Engineer: The target is a cyclophilin-like domain-containing protein, possibly just one domain of it: MTTREIKNGTKINMHFGSTVIPGILNDSEPARELISRLPFTIHASRYEFDVCGVMEKPLSFTDEDLIPGWKNGDIDFTTRGDYFTILFDNEENCYGEFVNLGVIDCEPSTMDSLNGSFDILIELA

The starting binder is an antibody Fv: VH: EVQLQESGPSLVKPSQTLSLTCSVTGDIESLHYWSWIRKFPGNKLEYMGYITYKDYTLYHPSLKSRISITRDTSKNQYYLQLNSVTTEDTATYYCASDYLEVWGAGTTVTVSS VL: DIVLTQSPATLSVTPGDSVSLSCRASQSVINSLHWYQQKSHESPRLLIKYATESVSGIPSRFSGSGSGTDFTLSINSVETEDFGMYFCQQERIFPPTFGGGTKLEIK

Predicted starting complex, target first:
């Protein structure tokens, strides 16, 4: 599986308890807004193809930030429900529009070991 | 303001293809998704599928083998084709835009010999 | 598919009564649950989005609550224009699905 490539991104670590998932954020305006909030914690749960939680303070975006669907490995903000989400499977059957913030910096299959709910600490690497 | 209106036949024979048109007028530039939904006798609603402004489609799994959703951007029209219909396809058909916030008036289609 | 179960199937009330309509999801939809009204010979009308969020142009007597699997639409002091069908709809997992509906009718 090929994840989205990001040049000159901002490296982050996402702490799922003792498991650390590395990521790279892009330089879009929504991603820079997220970066300005680091470090922070978000409550999220594992679902079939993503880890998803509601952002208390939504990100700002414009129509130019929206993409239809995802690629596996995406770190996205969903404008429908204000979710922070890491989408790691099912890209062939994408549904919805997303603001891409970045990508996990590991194989998407690494997410297969994460189950249940987490308080994810997100911080600069 | 956006308005949607369905058009097409009110009667279709079993085994034929049902073809419907959704015509969209008004402030169209912000719209990204166009969906088809049907309401069966007995008030059961079923989401059938959608097409996006980039021509991506996704269909309800039970319909995938016989449904097609297409569009003509020069006419702002969106089309539903449902092949090999049976009496179980008798329903009121709606088009809707952008996450089902704006719905057309609906058109009733009866499948009968 | 996520099954949405609405109850009661029919609710007979007098104008001025306050009512609650239930929607239960077969698995969590977080807050991706919306409520629609459909009167006879009309198309569905969005009343509440994301479980609790108001919609512009909808009377304030309509409110939503719940998250996860259990959701409620409340109508405070039903008016004669409120009689009709009410549907919940989830959009968390494709395909979006609808509940079977609750009919609100005059007693």
């Amino acid at each position: 599986m090929t994840t989205r490539e990001i040049k000159n991104g901002t490296k982050i670590n996402m702490h799922f308890g003792s498991t650390v998932i590395p990521g790279i954020l892009n330089d879009s305006e929504p991603a820079r807004e997220l970066i300005s909030r680091l470090p922070f914690t978000i409550h999220a749960s594992r679902y079939e193809f993503d880890v998803c939680g509601v952002m208390e303070k939504p990100l700002s975006f414009t129509d130019e930030d929206l993409i239809p669907g995802w690629k596996n490995g995406d770190i996205d903000f969903t404008t429908r429900g204000d979710y922070f989400t890491i989408l790691f499977d099912n890209e062939e059957n994408c549904y919805g529009e997303f603001v891409n913030l970045g990508v996990i910096d590991c194989e998407p299959s690494t997410m297969d070991s994460l189950n249940g709910s987490f308080d994810i600490l997100i911080e600069l690497a | 303001e956006v308005q949607l209106q369905e058009s097409g036949p009110s009667l279709v024979k079993p085994s034929q293809t049902l073809s419907l048109t959704c015509s969209v007028t008004g402030d169209i530039e912000s719209l990204h998704y166009w969906s088809w939904i049907r309401k069966f006798p007995g008030n059961k609603l079923e989401y059938m599928g959608y097409i996006t402004y980039k021509d991506y489609t996704l269909y309800h799994p039970s319909l995938k083998s016989r449904i097609s959703i297409t569009r003509d951007t020069s006419k702002n029209q969106y089309y539903l084709q449902l092949n090999s219909v049976t009496t179980e396809d008798t329903a009121t058909y709606y088009c809707a835009s952008d996450y089902l916030e704006v719905w057309g008036a609906g058109t009733t289609v009866t499948v009968s010999s | 598919d996520i099954v949405l179960t609405q109850s009661p199937a029919t609710l007979s009330v007098t104008p001025g009564d306050s009512v609650s309509l239930s929607c239960r999801a077969s698995q969590s939809v977080i807050n991706s649950l919306h409520w629609y009204q459909q009167k006879s010979h009309e198309s569905p009308r969005l009343l509440i989005k994301y479980a609790t969020e108001s919609v512009s142009g909808i009377p304030s007597r309509f409110s939503g609550s719940g998250s996860g699997t259990d959701f409620t639409l409340s109508i405070n002091s039903v008016e004669t224009e409120d009689f009709g069908m009410y549907f919940c709809q989830q959009e968390r997992i494709f395909p979006p699905t609808f509940g079977g509906g609750t009919k609100l009718e005059i007693k």

Where does it sit?

Analyst: Across loops and strands that present Tyr47, Asp50, Arg80, Tyr83, Tyr95 and Glu97. Binder residues are marked HC or LC for heavy or light chain, numbered sequentially along each; unmarked residues are the target's. Every structure and change in binding here is a prediction, not a measurement.

Engineer: Starting from that baseline, what do LC Tyr50→Asp and LC Glu91→Trp do?

Analyst: The tyrosine rests against Arg80 and Gly81, and the glutamate forms a salt bridge with Arg80. The modelled interaction gets weaker. LC Asp50 takes over the bridge, while LC Trp91 meets Arg80 and Tyr95. Relocating the charge may not repay the lost tyrosine packing.

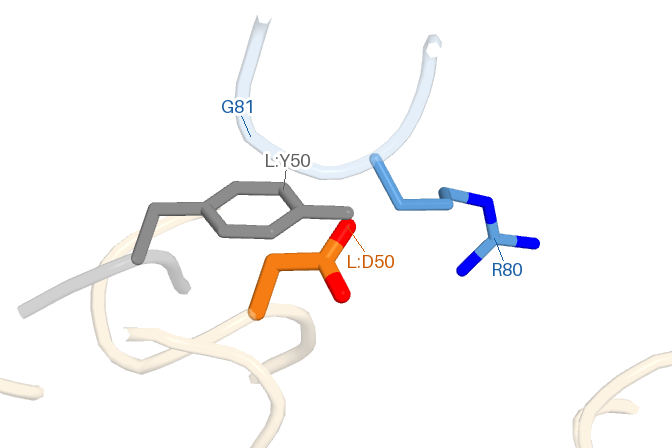
LC Tyr50→Asp beside Arg80 and Gly81, with the old side chain gray, the new one orange and target residues blue. Throughout, dashed lines are the polar contacts of just the one model drawn; the text follows the consensus of the predictions, so the two can differ.

Engineer: And HC Tyr99→Asp with LC Ser28→Trp?

Analyst: The tyrosine lies against Arg80 and hydrogen-bonds to Glu97; the serine grazes Tyr47. This design is expected to be a much weaker binder. It has no reliable placement, so contacts cannot explain why, though an acid near Glu97 could be unfavorable.

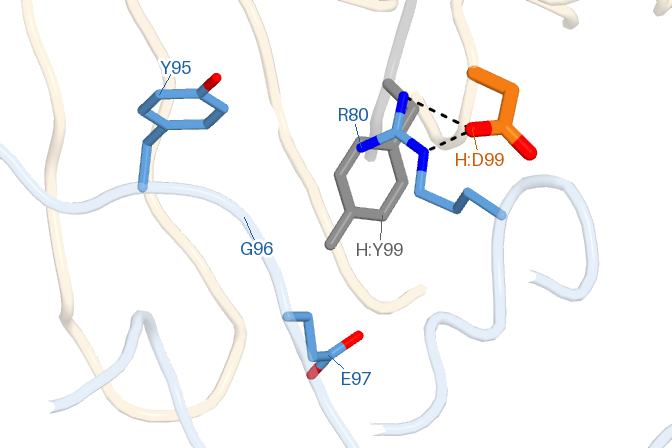
HC Tyr99→Asp with Arg80, Tyr95, Gly96 and Glu97.

Engineer: What about HC Leu58→Ile and LC Ile30→Val?

Analyst: The leucine touches Asn93, and the isoleucine nestles against Tyr47, Cys52 and Tyr83. Predicted binding is about the same, so the baseline stays. HC Ile58 touches Tyr95 instead, and LC Val30 keeps both tyrosines but loses Cys52. Similar hydrophobic side chains seem tolerated.

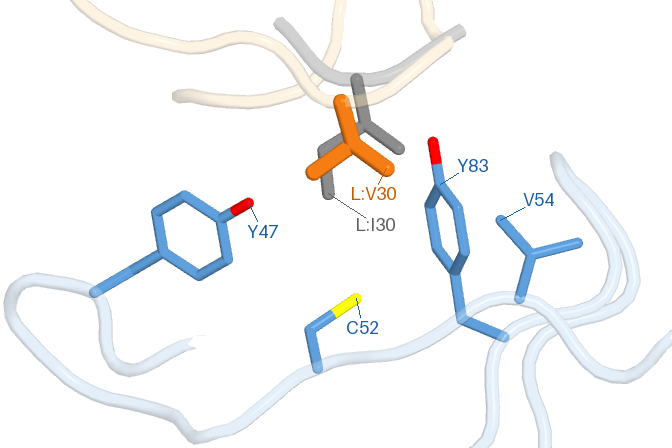
LC Ile30→Val among Tyr47, Cys52, Val54 and Tyr83.

Engineer: How do LC Asn31→Gln and LC Glu91→Asp fare?

Analyst: The asparagine packs against and hydrogen-bonds to Tyr83; the glutamate pairs with Arg80. The modelled interaction gets stronger, making this the baseline. LC Gln31 reaches Val54 and hydrogen-bonds to the Gly81 backbone, while its own backbone bonds to Tyr83. LC Asp91 has a backbone hydrogen bond to Arg80 in place of the salt bridge. Glutamine's extra reach may help, but neither mutation is isolated.

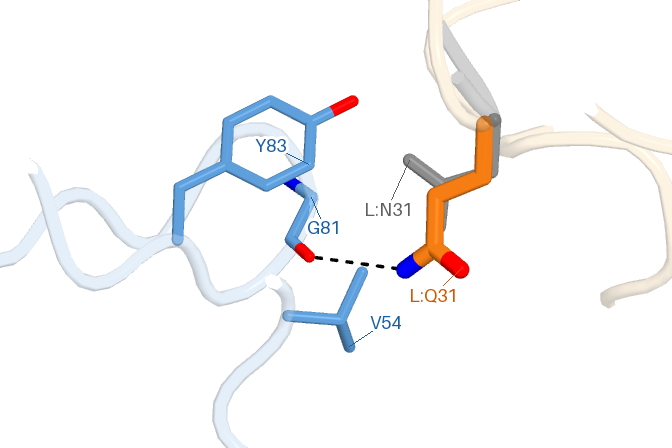
LC Asn31→Gln with Val54, Gly81 and Tyr83.

Engineer: Suppose we add HC His32→Arg and LC Gln31→Asp?

Analyst: The histidine leans on Glu97, and the glutamine spans Val54, Gly81 and Tyr83. A much weaker binder is expected. HC Arg32 forms salt bridges with Asp63 and Glu97, but LC Asp31 retains only Tyr83, and LC Ser32 loses a backbone hydrogen bond there. Those losses may outweigh the new charge pairs.

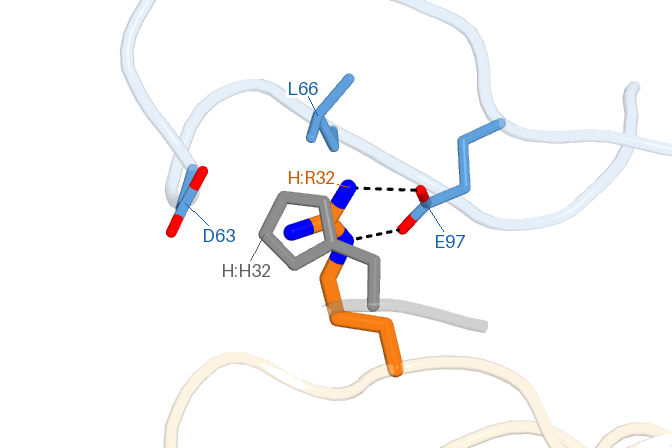
HC His32→Arg near Asp63, Leu66 and Glu97.

Engineer: What happens with HC Lys54→Arg and LC Val29→Lys?

Analyst: The lysine rests on Pro68, while the valine only brushes Tyr83. The modelled interaction gets far weaker, and no dependable binding position emerges. The valine probably faces inward to support its loop, where a charge would fit poorly, but that is conjecture.

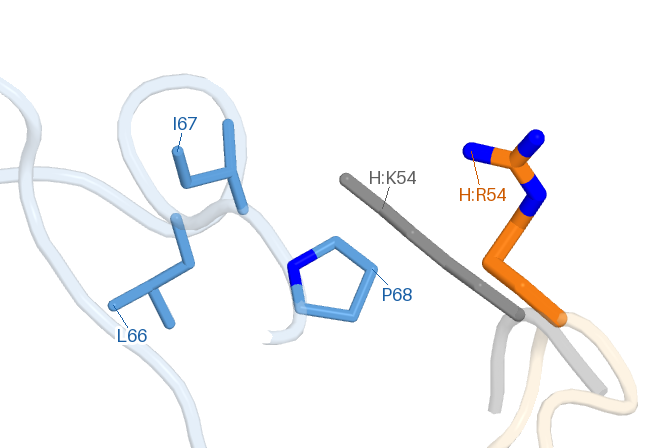
HC Lys54→Arg near Leu66, Ile67 and Pro68, with the variant overlaid on the earlier design's pose.

Engineer: And HC Tyr50→Asp with LC Gln31→Leu?

Analyst: This tyrosine now just skims Tyr95 and Gly96; the glutamine contacts Val54, Gly81 and Tyr83. The design is expected to be a far weaker binder. LC Leu31 keeps the packing, but its side chain cannot hydrogen-bond to Gly81. HC Asp50 sits against Tyr95, where burying a charge may be costly. Either could be responsible.

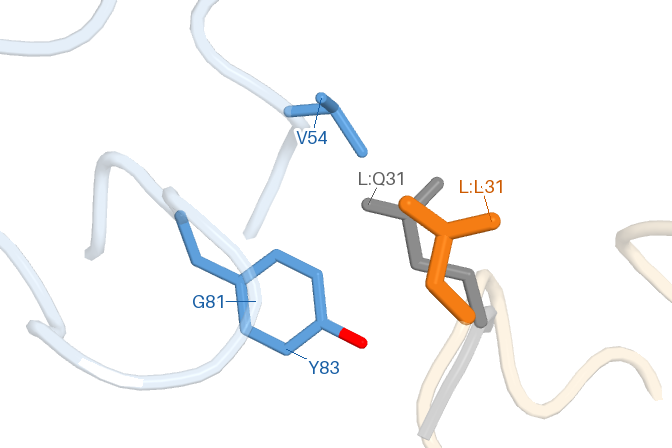
LC Gln31→Leu beside Val54, Gly81 and Tyr83.

Engineer: How about HC Tyr33→Arg and HC Tyr50→Asn?

Analyst: HC Tyr33 covers Gly96 and Glu97 and hydrogen-bonds to the Gly96 backbone; HC Tyr50 makes only glancing contact. Together, the mutations make the modelled interaction much weaker. Both replacements scarcely reach the target, and the arginine forms no salt bridge with Glu97. Losing the ring and hydrogen bond of HC Tyr33 is a plausible cause.

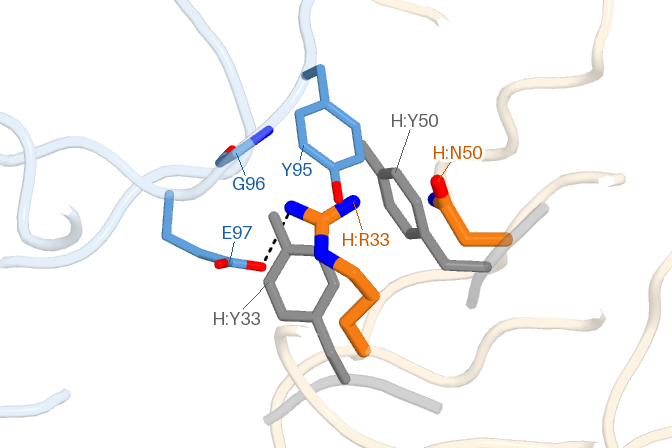
HC Tyr33→Arg and HC Tyr50→Asn near Tyr95, Gly96 and Glu97.

Engineer: What does LC Ile93→Val do alone?

Analyst: The isoleucine grazes Tyr95. Predicted binding is essentially unchanged, and the baseline stands. The valine has no consistent target contact, suggesting there is little to lose in this pose.

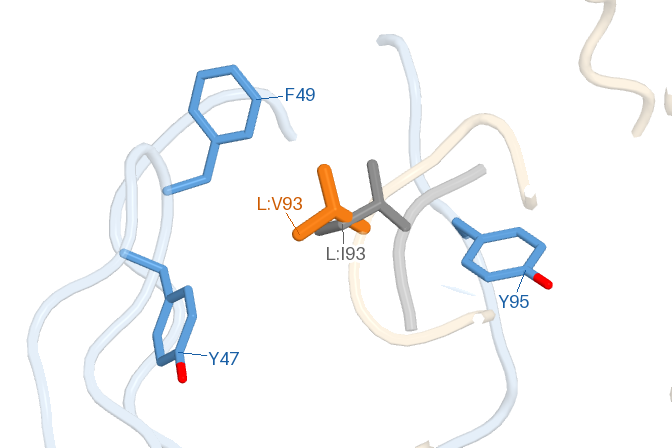
LC Ile93→Val with Tyr47, Phe49 and Tyr95.

Engineer: And LC Ser28→Asn with LC Asp91→Trp?

Analyst: The serine lightly touches Tyr47, and the aspartate's backbone bonds to Arg80. This is expected to be a much weaker binder, with no trustworthy pose to interpret. Tryptophan at LC 91 features in both this design and an earlier weaker one, so bulk may be unwelcome, though it never appears alone.

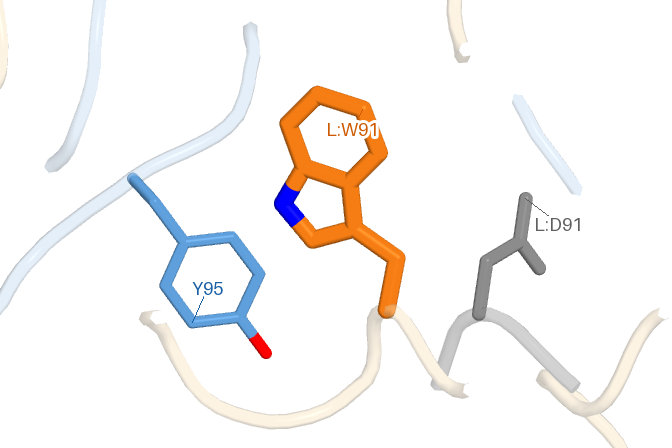
LC Asp91→Trp beside Tyr95.

Engineer: What about LC Gln31→Tyr by itself?

Analyst: The glutamine packs against Val54 and Tyr83 and bonds to the Gly81 backbone. With tyrosine, the modelled interaction gets weaker. Val54 contact and the backbone bond to Tyr83 survive, but the Gly81 bond and Tyr83 packing disappear. Aspartate, leucine and tyrosine all miss Gly81, suggesting that glutamine's length and amide suit this spot.

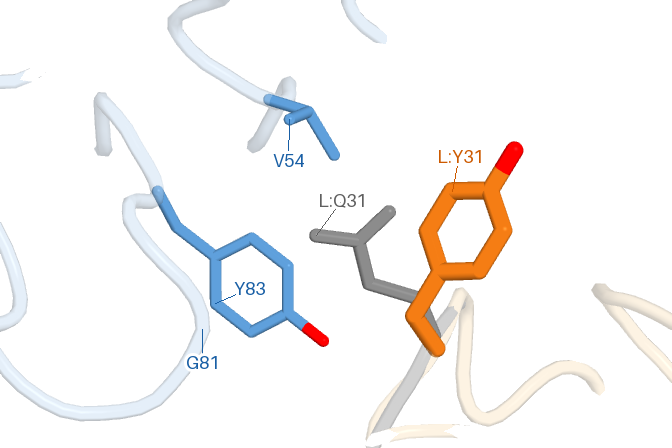
LC Gln31→Tyr alongside Val54, Gly81 and Tyr83.

Engineer: How do HC Tyr50→Pro and LC Pro95→Ala fare?

Analyst: The tyrosine brushes Tyr95 and Gly96, and the proline has no lasting target contact. The design is expected to be a stronger binder and becomes the baseline. Neither new residue steadily touches the target, so contacts do not explain the gain. A change in loop shape or chain packing is possible.

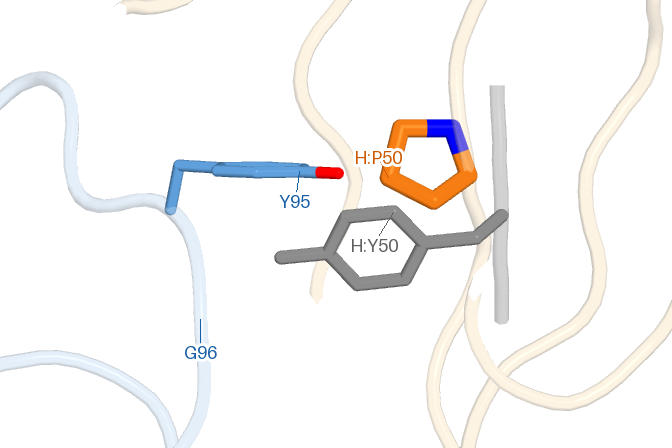
HC Tyr50→Pro near Tyr95 and Gly96.

Engineer: And HC Tyr56→Arg with LC Tyr50→Ala?

Analyst: In this baseline, HC Tyr56 packs against Cys94 and bonds to its backbone; LC Tyr50 covers Arg80 and Gly81 and hydrogen-bonds to Arg80. The modelled interaction gets weaker. The arginine bonds to the backbones of Glu91 and Glu92 instead, and the alanine keeps only Arg80 packing. HC Tyr33 and HC Tyr99 also lose their hydrogen bonds, so the cost may spread across the interface.

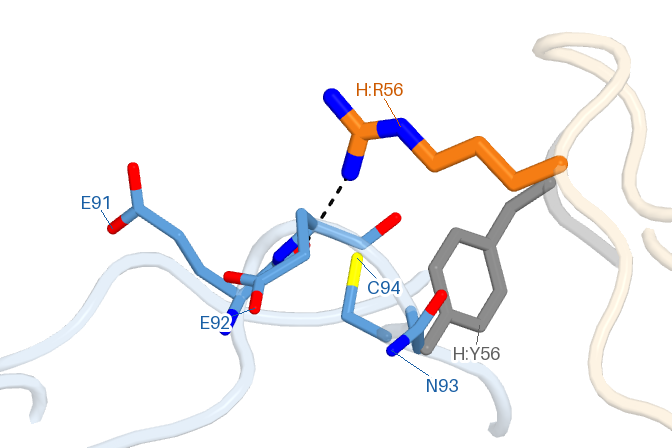
HC Tyr56→Arg with Glu91, Glu92, Asn93 and Cys94, the old binder overlaid on the new pose.

Engineer: What does LC Phe94→Arg do?

Analyst: The phenylalanine lies against Tyr95. Replacing it makes the modelled interaction stronger, and the mutation is kept. The arginine forms a salt bridge with Glu48 and packs against Phe49, while HC Tyr33 and HC Tyr47 gain contact with Tyr95. The likely benefit is a new charge pair with Tyr95 still covered.

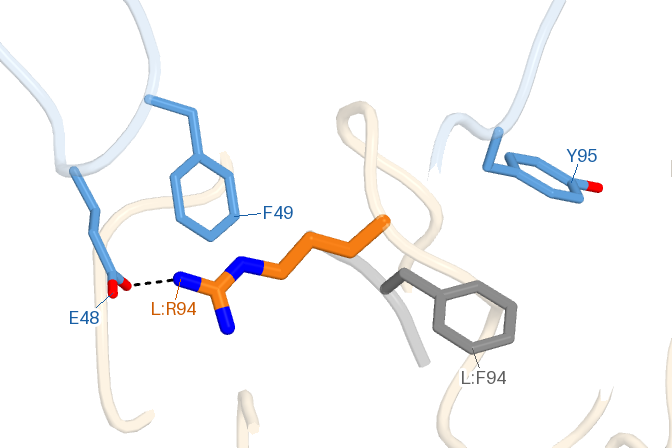
LC Phe94→Arg with Glu48, Phe49 and Tyr95.

Engineer: Which design is best overall?

Analyst: That one, carrying HC Tyr50→Pro, LC Asn31→Gln, LC Glu91→Asp, LC Phe94→Arg and LC Pro95→Ala. It is expected to be a much stronger binder than the start, and its interface is confidently predicted: VH: EVQLQESGPSLVKPSQTLSLTCSVTGDIESLHYWSWIRKFPGNKLEYMGPITYKDYTLYHPSLKSRISITRDTSKNQYYLQLNSVTTEDTATYYCASDYLEVWGAGTTVTVSS VL: DIVLTQSPATLSVTPGDSVSLSCRASQSVIQSLHWYQQKSHESPRLLIKYATESVSGIPSRFSGSGSGTDFTLSINSVETEDFGMYFCQQDRIRAPTFGGGTKLEIK

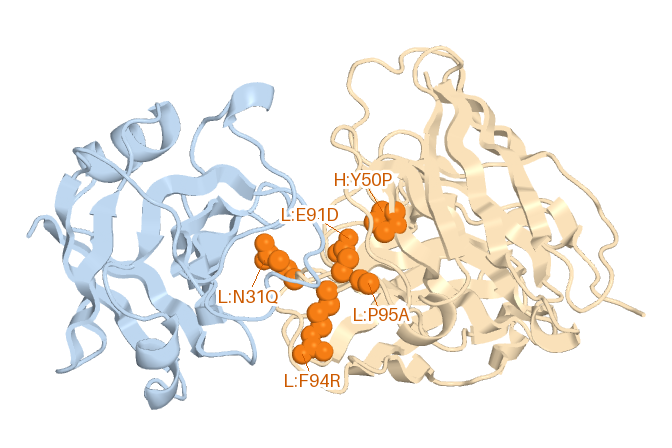
The final complex, target pale blue and binder pale orange, with side chains that differ from the start as orange spheres.

Engineer: So what does this target want?

Analyst: The predictions favor glutamine at LC 31 to reach the Gly81 backbone, and arginine at LC 94 for Glu48, alongside LC Arg92 pairing with Asp50. They favor keeping a branched hydrophobic residue at LC 30 against Tyr47 and Tyr83, and tyrosines at HC 33, HC 99 and LC 50 to pack and hydrogen-bond around Gly96, Glu97 and Arg80. HC Pro50 and LC Ala95 are supported only as a pair.

They argue against replacing LC Gln31 and, less certainly because those mutations come in pairs, against tryptophan at LC 91, lysine at LC 29, or trading those tyrosines for charged or small residues. An added salt bridge appears unreliable when existing packing and hydrogen bonds are lost.